# Substitutions in a minibinder against a Nitrospinota PRC-barrel protein

The target was a PRC-barrel domain-containing protein from Nitrospinota.

Target sequence: MTSLKHVTENVFNLRKTDRIIGFYLYDKFGQSIARIDAILVDSQTYQSFYLVINLGGFLKVSGKAVVLPIEVCEVQDLGKVKTEWRKESMLDAPSPVDVLSITTMEEELIRDYYGLSVQRKDISKGQKI

Starting binder sequence: PPNQTGPLTPRQRRLLPGAKVYLAELKRERAERRRTGRATPDLDARETRAIRQTAKWIAWAEARA

The predicted pose of the binder on its target:
């Protein structure tokens, strides 16, 4: 597994379907959660693994950076991304100290929280899931 | 903590020692930054959140161990 790279612009290195920065994340009830600030990609292949949102900010108070696996999301029409997870659940999720430098343990705890295998699956190299 | 009703999976059991090491490292790093004057309000808040959430996961996991 290569390191994760924090990407804030929809660059052409991304697959077309992964160019979701600036889209809006919604829960299964249609409630808006947040705008997608960034994605975390494999630093070599640009395969996307996580989206990044900021929750809980208010009146100059910094919010929480939430790292949400793309595996639990579905890209929809009109700049929308849907997830089965609720905003309240994301507020309780583990968050990294620094989204620019996520540690292996931080990633494993995040993935465990969302009910996923603790290792990223690299499907860009033909590896089956 | 995960939304899970059963006992720990083997994978979760393997995570527990590493999570405890990670918690200790977070506390040590926060204490060192505070001691040396390198803490900022934003970094301190992010470390404190990580400490709280990691401790919560450990407590959740130990209750199911």
């Amino acid at each position: 597994m290569t390191s994760l790279k924090h990407v804030t612009e929809n660059v052409f290195n991304l697959r077309k379907t992964d160019r979701i920065i600036g889209f809006y994340l919604y829960d299964k009830f249609g409630q808006s959660i947040a705008r997608i600030d960034a994605i975390l990609v494999d630093s070599q292949t640009y395969q996307s693994f996580y989206l990044v949102i900021n929750l809980g900010g208010f009146l100059k108070v910094s919010g929480k950076a939430v790292v949400l696996p793309i595996e639990v999301c579905e890209v929809q029409d009109l700049g929308k991304v849907k997830t089965e997870w609720r905003k309240e659940s994301m507020l309780d999720a583990p968050s990294p100290v620094d989204v620019l430098s996520i540690t292996t343990m931080e990633e494993e705890l995040i993935r465990d929280y969302y009910g996923l295998s603790v290792q990223r699956k690299d499907i860009s190299k033909g590896q089956k899931i | 903590p995960p939304n899970q009703t059963g006992p720990l999976t083997p994978r979760q059991r393997r995570l527990l020692p590493g999570a405890k090491v990670y918690l200790a490292e977070l506390k040590r790093e926060r204490a060192e930054r505070r001691r040396t004057g390198r803490a900022t309000p934003d970094l301190d808040a992010r470390e404190t959140r990580a400490i709280r959430q990691t401790a919560k996961w450990i407590a959740w996991a130990e209750a199911r161990a």

All structures and outcomes here were computed from predicted models of the interface, and none was measured.

## 1. W57→Y + W60→R

The W57→Y + W60→R mutant was predicted to reduce affinity, so the starting design remained the parent. On the binder's second helix, W57 had rested against target L109 and hydrogen-bonded to target D112. Tyrosine kept the packing but lost the bond, perhaps because its hydroxyl sits differently from an indole NH. Binder position 60 made no lasting contact with either side chain, which made position 57 the likelier, though unproven, cause.

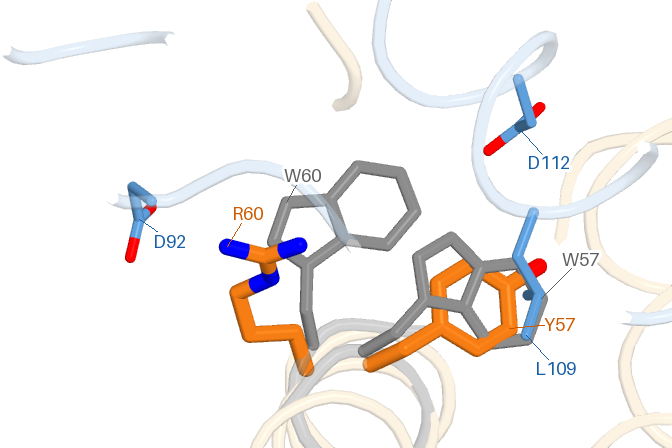
W57→Y + W60→R with target D92, L109 and D112; old side chains are gray, new ones orange and target residues blue. Here and below, any dashes link polar atoms that lie close in one sampled model; the description keeps to bonds found in a majority of the models.

## 2. A19→L + L43→P

The A19→L + L43→P variant was modelled as binding far worse and was dropped. On the first helix, leucine turned alanine's glancing contact with target M105 and L109 into real packing. However, binder Y22 came off target L109, and binder K56 lost its salt bridge to target D92. Leucine may have crowded the site, or proline, which lacks a backbone NH, may have distorted the second helix.

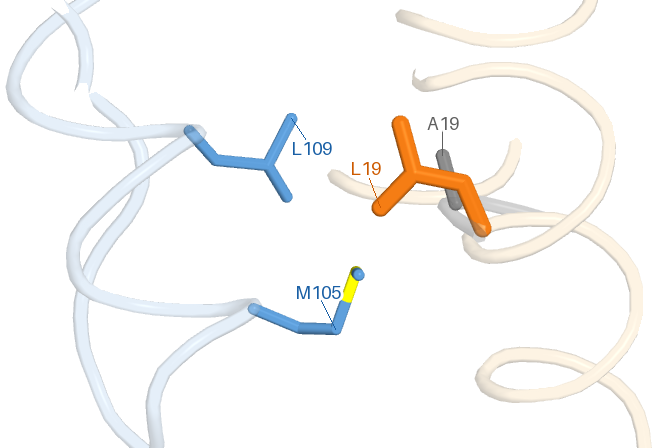
A19→L with target M105 and L109.

## 3. A19→V + Q53→G

A19→V + Q53→G was expected to bind more tightly than the parent, and it took the parent's place. Valine settled against target M105 and L109, a hydrophobic pair that alanine had hardly reached. Glycine gave up the glutamine's packing on target P94 and its hydrogen bonds to the backbone of target L91, A93 and S95.

Elsewhere, binder D42 gained a hydrogen bond to target S62, while target D112 lost its packing with binder L15 and its bond to binder W57. The valine's packing plausibly outweighed these losses, but neither substitution was tested alone.

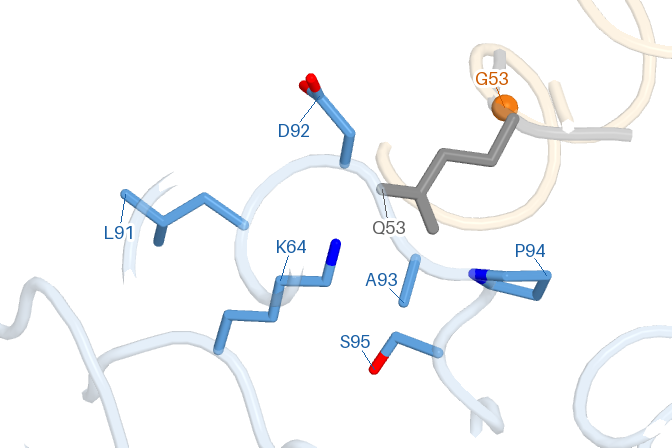
Q53→G with target K64 and the stretch from L91 to S95.

## 4. V19→N + E47→H

By the model's reckoning, V19→N + E47→H was a much weaker binder than the parent. The binder adopted a different pose, in which N19 hydrogen-bonded to target R86 and H47 only grazed target E84. The old residues had packed against target M105, L109 and V97. A polar amide probably suited the hydrophobic patch poorly, although the histidine could also have contributed.

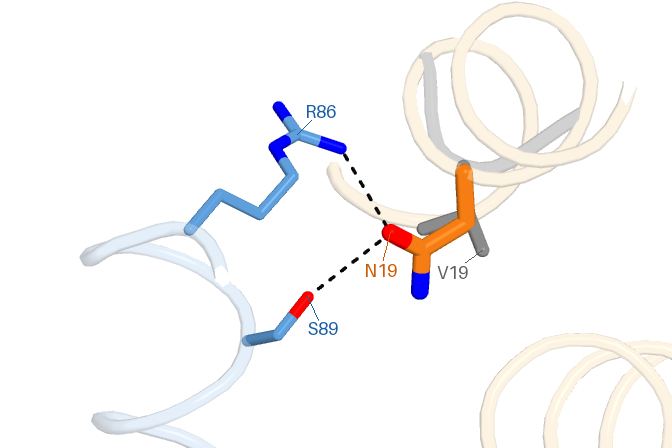
V19→N with target R86 and S89, the old binder overlaid on the new pose.

## 5. P2→F + R11→F

P2→F + R11→F came out as a large predicted impairment. In the binder's N-terminal loop, F2 packed against target Y113, which proline had only brushed. On the first helix, F11 lay against target E108, whereas arginine had lain against target V118. Binder E47 also lost its contact with target V97. An aromatic ring beside a carboxylate may have been a poor trade, but the contacts did not clearly explain so large a drop.

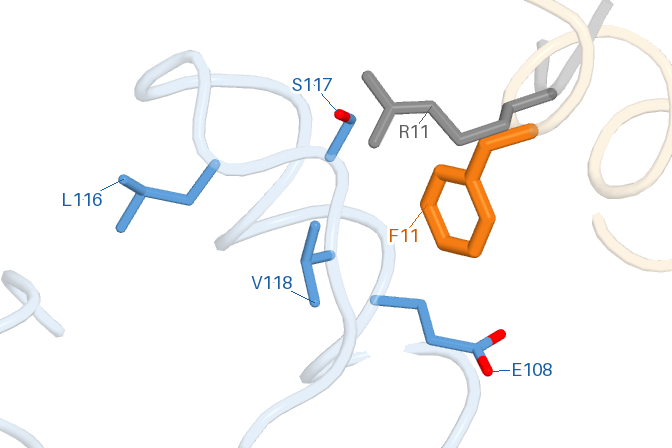
R11→F with target E108, L116, S117 and V118.

## 6. R11→A + E47→L

The prediction classed R11→A + E47→L as affinity-enhancing, and both substitutions were carried forward. Alanine retained just a trace of the arginine's contact with target V118. On the second helix, leucine packed against target V97 as glutamate had. A nonpolar side chain is a more natural neighbour for valine and avoids the cost of shielding a charge from water, though removing the arginine may have helped too.

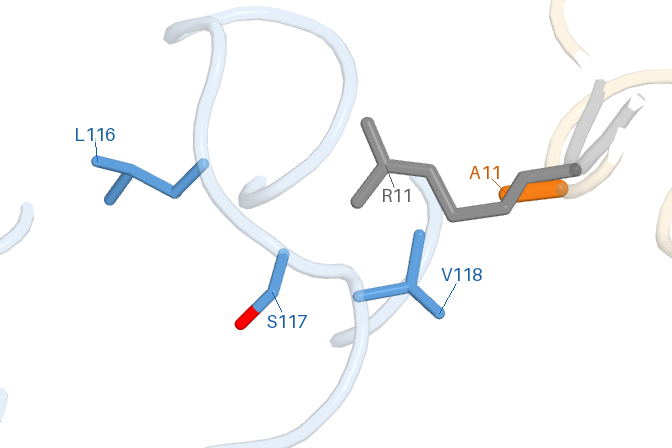
R11→A with target L116, S117 and V118.

## 7. P1→D + L47→R

Compared with the new parent, P1→D + L47→R was expected to bind more weakly. Binder D1 formed backbone-to-backbone hydrogen bonds with target D112 and Y113 and touched target G115, well beyond the proline's faint contact. Binder R47 still lay against target V97. Putting a charge back beside that valine may have cost more than the terminus gained, or the aspartate may have been unwelcome near the acidic target D112.

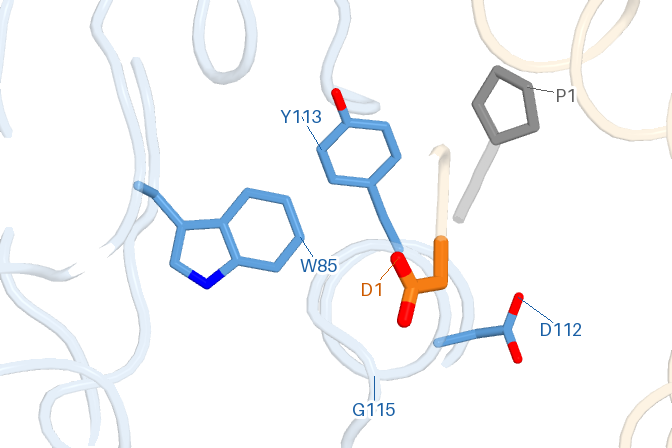
P1→D with target W85, D112, Y113 and G115, the old binder overlaid on the new pose.

## 8. G18→I + Y22→V

The model rated G18→I + Y22→V about as good a binder as the parent, which was retained. Binder Y22 had packed against target M105 and E106 and hydrogen-bonded to the latter, while valine kept only the methionine contact. Binder I18 added packing on that same methionine, and binder R14 gained a salt bridge to target E108. These gains may have offset the loss of the tyrosine.

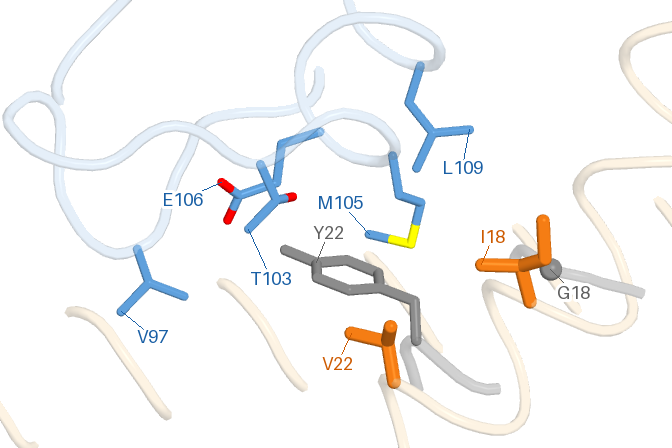
G18→I + Y22→V with target V97, T103, M105, E106 and L109.

## 9. Y22→N

Y22→N on its own was a severe computed impairment. Asparagine still touched target M105 but lost both the packing and the hydrogen bond with target E106. It was probably too short to reach the glutamate and too polar to cover the methionine well. Unlike the valine in the previous mutant, it also had no added isoleucine nearby to compensate.

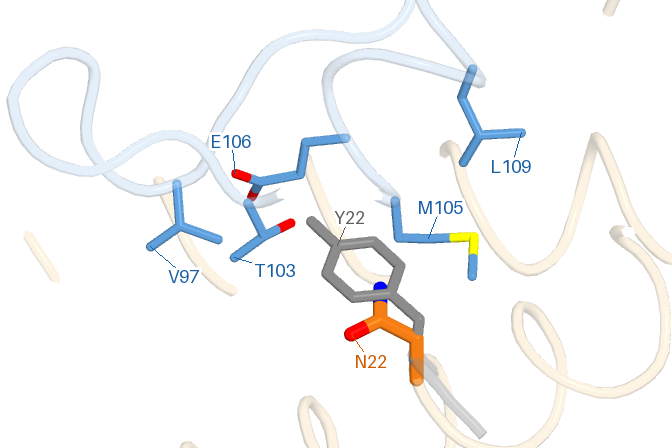
Y22→N with target V97, T103, M105, E106 and L109.

## 10. D42→E

The D42→E mutant was predicted to be affinity-neutral and was not kept. In this comparison, both aspartate and glutamate on the second helix made only marginal contact with target S62, a loop residue. Keeping the charge while adding a methylene apparently mattered little at such a lightly engaged position.

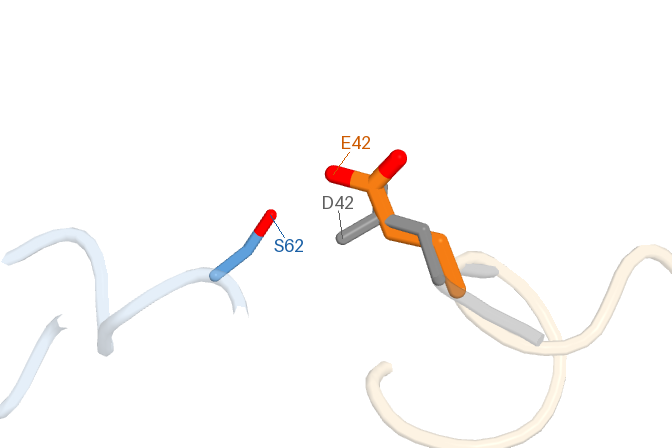
D42→E with target S62.

## 11. Y22→H + W57→V

The Y22→H + W57→V variant bound far worse in the prediction. The model could not place it reliably on the target, so no new contacts could be read. In the parent, Y22 had engaged target M105 and E106, and W57 had covered target L109. Shrinking an aromatic residue on each helix at once may have removed too much of the surface that held the target helix.

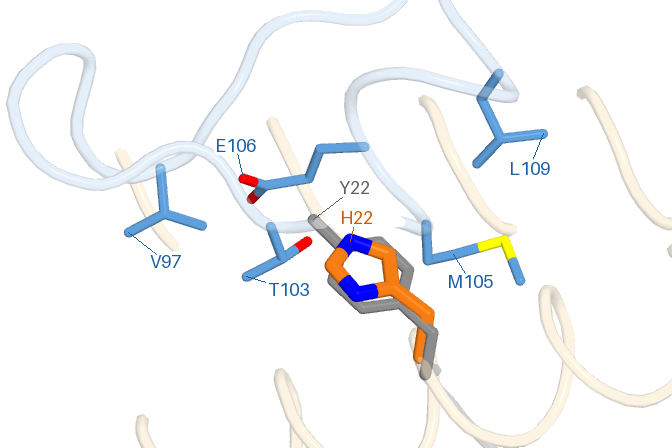
Y22→H with target M105, E106 and L109, the variant overlaid on the parent's pose.

## 12. Y22→R + R46→I

Weaker binding than the parent's was expected for Y22→R + R46→I. Binder R22 preserved the packing against target M105 and E106 and formed a salt bridge to the glutamate. Binder I46 packed against target V97 but could not replace the arginine's hydrogen bond to that residue's backbone. Either substitution could have been responsible, and the new salt bridge was not enough to rescue the pair.

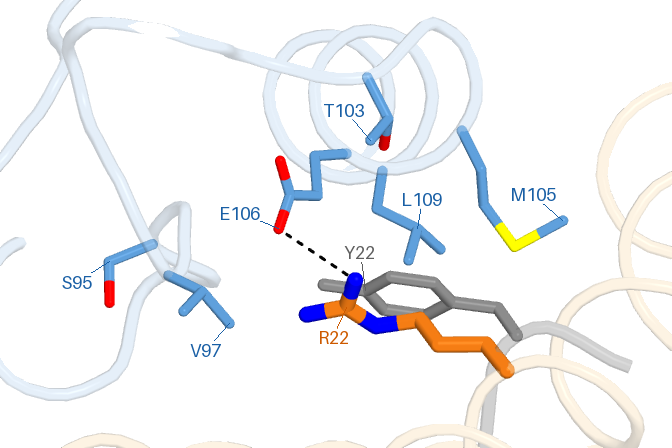
Y22→R with target V97, M105, E106 and L109.

## 13. L47→F

By the model's estimate, L47→F was on a par with the parent, so leucine stayed. Both side chains packed against target V97, and the larger ring picked up no further partner. This suggested that a hydrophobic contact was useful at binder position 47 but that extra size added little.

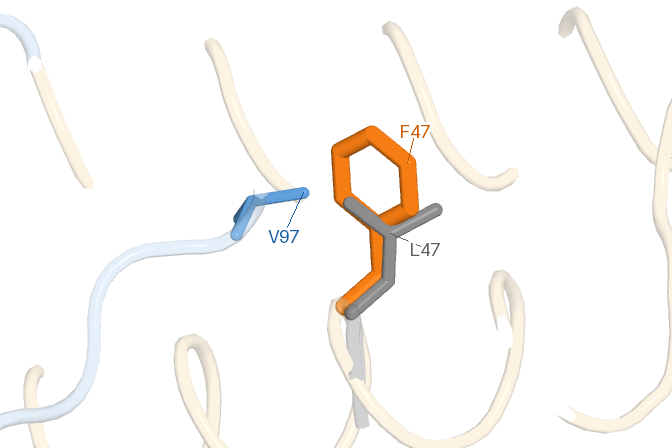
L47→F with target V97.

## 14. L15→Y

L15→Y registered as a major predicted impairment. Leucine on the first helix had rested against target E108, whereas tyrosine lay against target D112 and V118. Binder K56 also regained its salt bridge to target D92, so the mutant was hardly short of contacts. One possible reading was that the longer, rigid ring did not fit the space leucine had occupied beside the target helix.

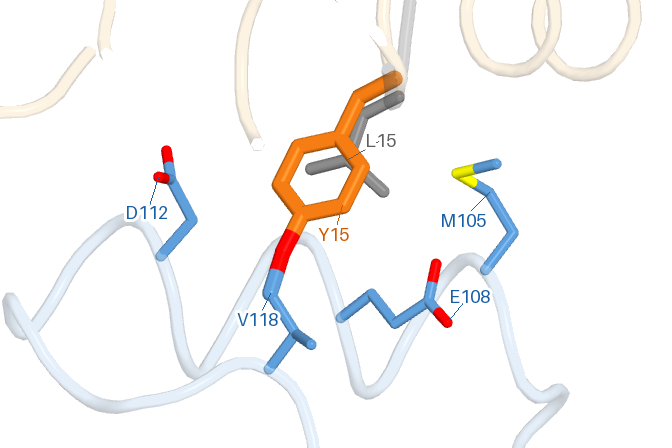
L15→Y with target M105, E108, D112 and V118.

## 15. V19→T

The computed verdict on V19→T was reduced affinity. Threonine kept the valine's contact with target L109 but lost the one with target M105. Because the two side chains are nearly the same shape, this was a fairly clean test of polarity. Swapping a methyl for a hydroxyl probably hurt because neither target side chain offered a good hydrogen-bonding partner.

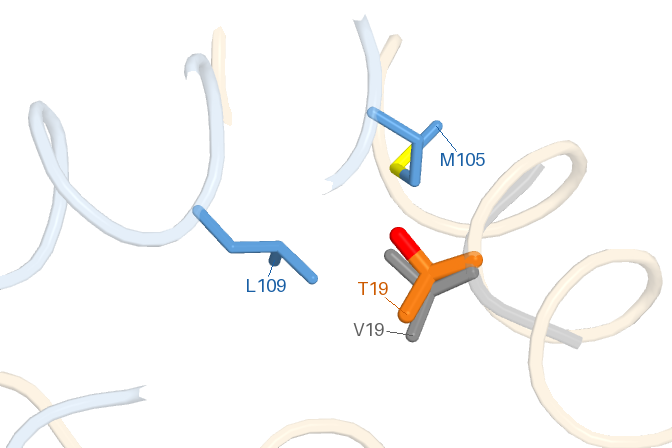
V19→T with target M105 and L109.

## 16. R46→L

The R46→L variant was predicted to bind worse than the parent. Arginine had hydrogen-bonded to the backbone of target V97, while leucine scarcely reached that residue. Loops often leave backbone carbonyls exposed, and a long donor can exploit them. This single substitution suggested that binder position 46 needed that reach and polarity, even though its neighbour at 47 did well as a hydrophobe.

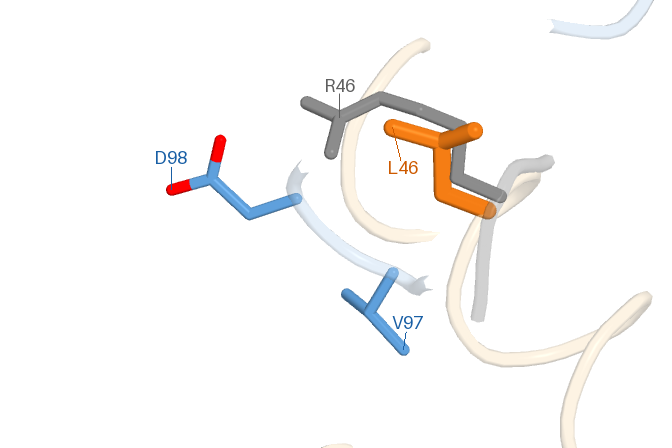
R46→L with target V97 and D98.

## 17. R49→W

Tighter binding was expected for R49→W, which became the parent. Both residues packed against target K64 from the second helix, but arginine had placed a positive charge beside another. Tryptophan likely relieved that repulsion while offering the lysine a broad aromatic face. The binder's N terminus also gained contacts, with P1 against target D112 and Y113 and P2 against target W85.

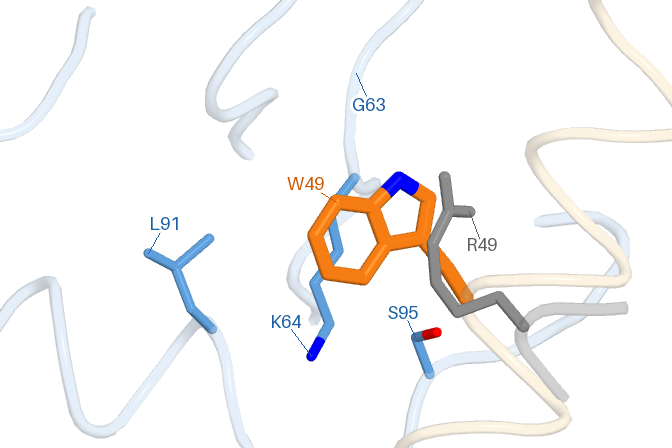
R49→W with target G63, K64, L91 and S95.

## 18. L15→R + R46→V

The model judged L15→R + R46→V a far weaker binder than the parent, and it was discarded. Binder R15 exchanged the leucine's packing on target E108 for a salt bridge to target D112. Binder V46 touched target V97 without the backbone hydrogen bond, and the newly gained N-terminal contacts disappeared. Both positions had already suffered from other single substitutions, so each may have contributed.

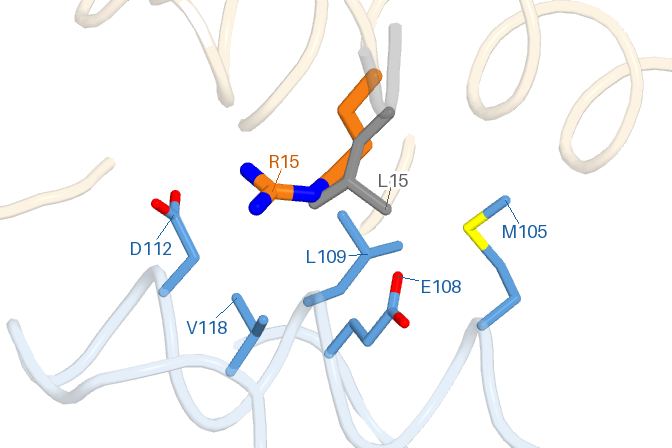
L15→R with target M105, E108, L109, D112 and V118.

## The best design and what the target wanted

Mutant 17 ranked highest, carrying R11→A + A19→V + E47→L + R49→W + Q53→G. It was predicted to bind far better than the starting design, and its interface was modelled with confidence.

Final binder sequence: PPNQTGPLTPAQRRLLPGVKVYLAELKRERAERRRTGRATPDLDARLTWAIRGTAKWIAWAEARA

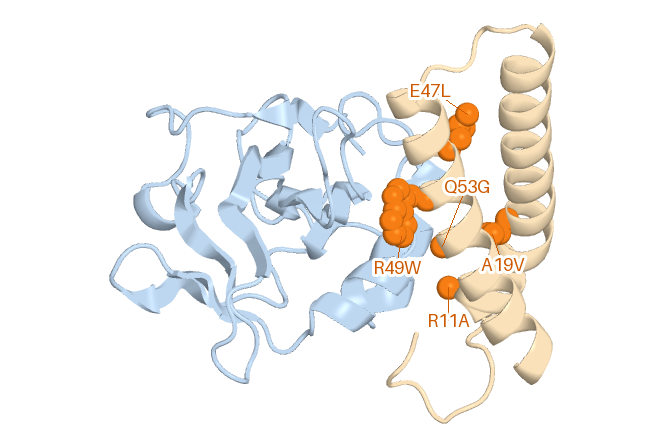
The final complex, with the target pale blue, the binder pale orange and side chains that differ from the start as orange spheres.

On the binder's first helix, the predictions favored close packing against the target helix that carries M105 to D112. That meant leucine at 15 against target E108, a compact nonpolar valine at 19 against target M105 and L109, and tyrosine at 22 to cover target M105 and bond to target E106. Binder Q12 supplied a hydrogen bond to target D112, and alanine sufficed at 11.

On the second helix, they favored arginine at 46 for the backbone of target V97, leucine or phenylalanine at 47 against the same valine, and tryptophan at 49 beside target K64. Tryptophan at 57 engaged target L109 and D112, though it was only ever replaced in double mutants. The final model also had binder R52 and K56 salt-bridged to target D92, and the N-terminal prolines against target W85, D112 and Y113.

The predictions disfavored polar residues at binder position 19, a short polar residue at 22, tyrosine at 15 and aliphatic replacements at 46. Double mutants also cast suspicion on proline within the second helix, arginine at 15 or 47, and smaller residues at 57. Overall, they favored well-fitted nonpolar packing supported by a few polar contacts, and a new salt bridge or hydrogen bond was no guarantee of improvement.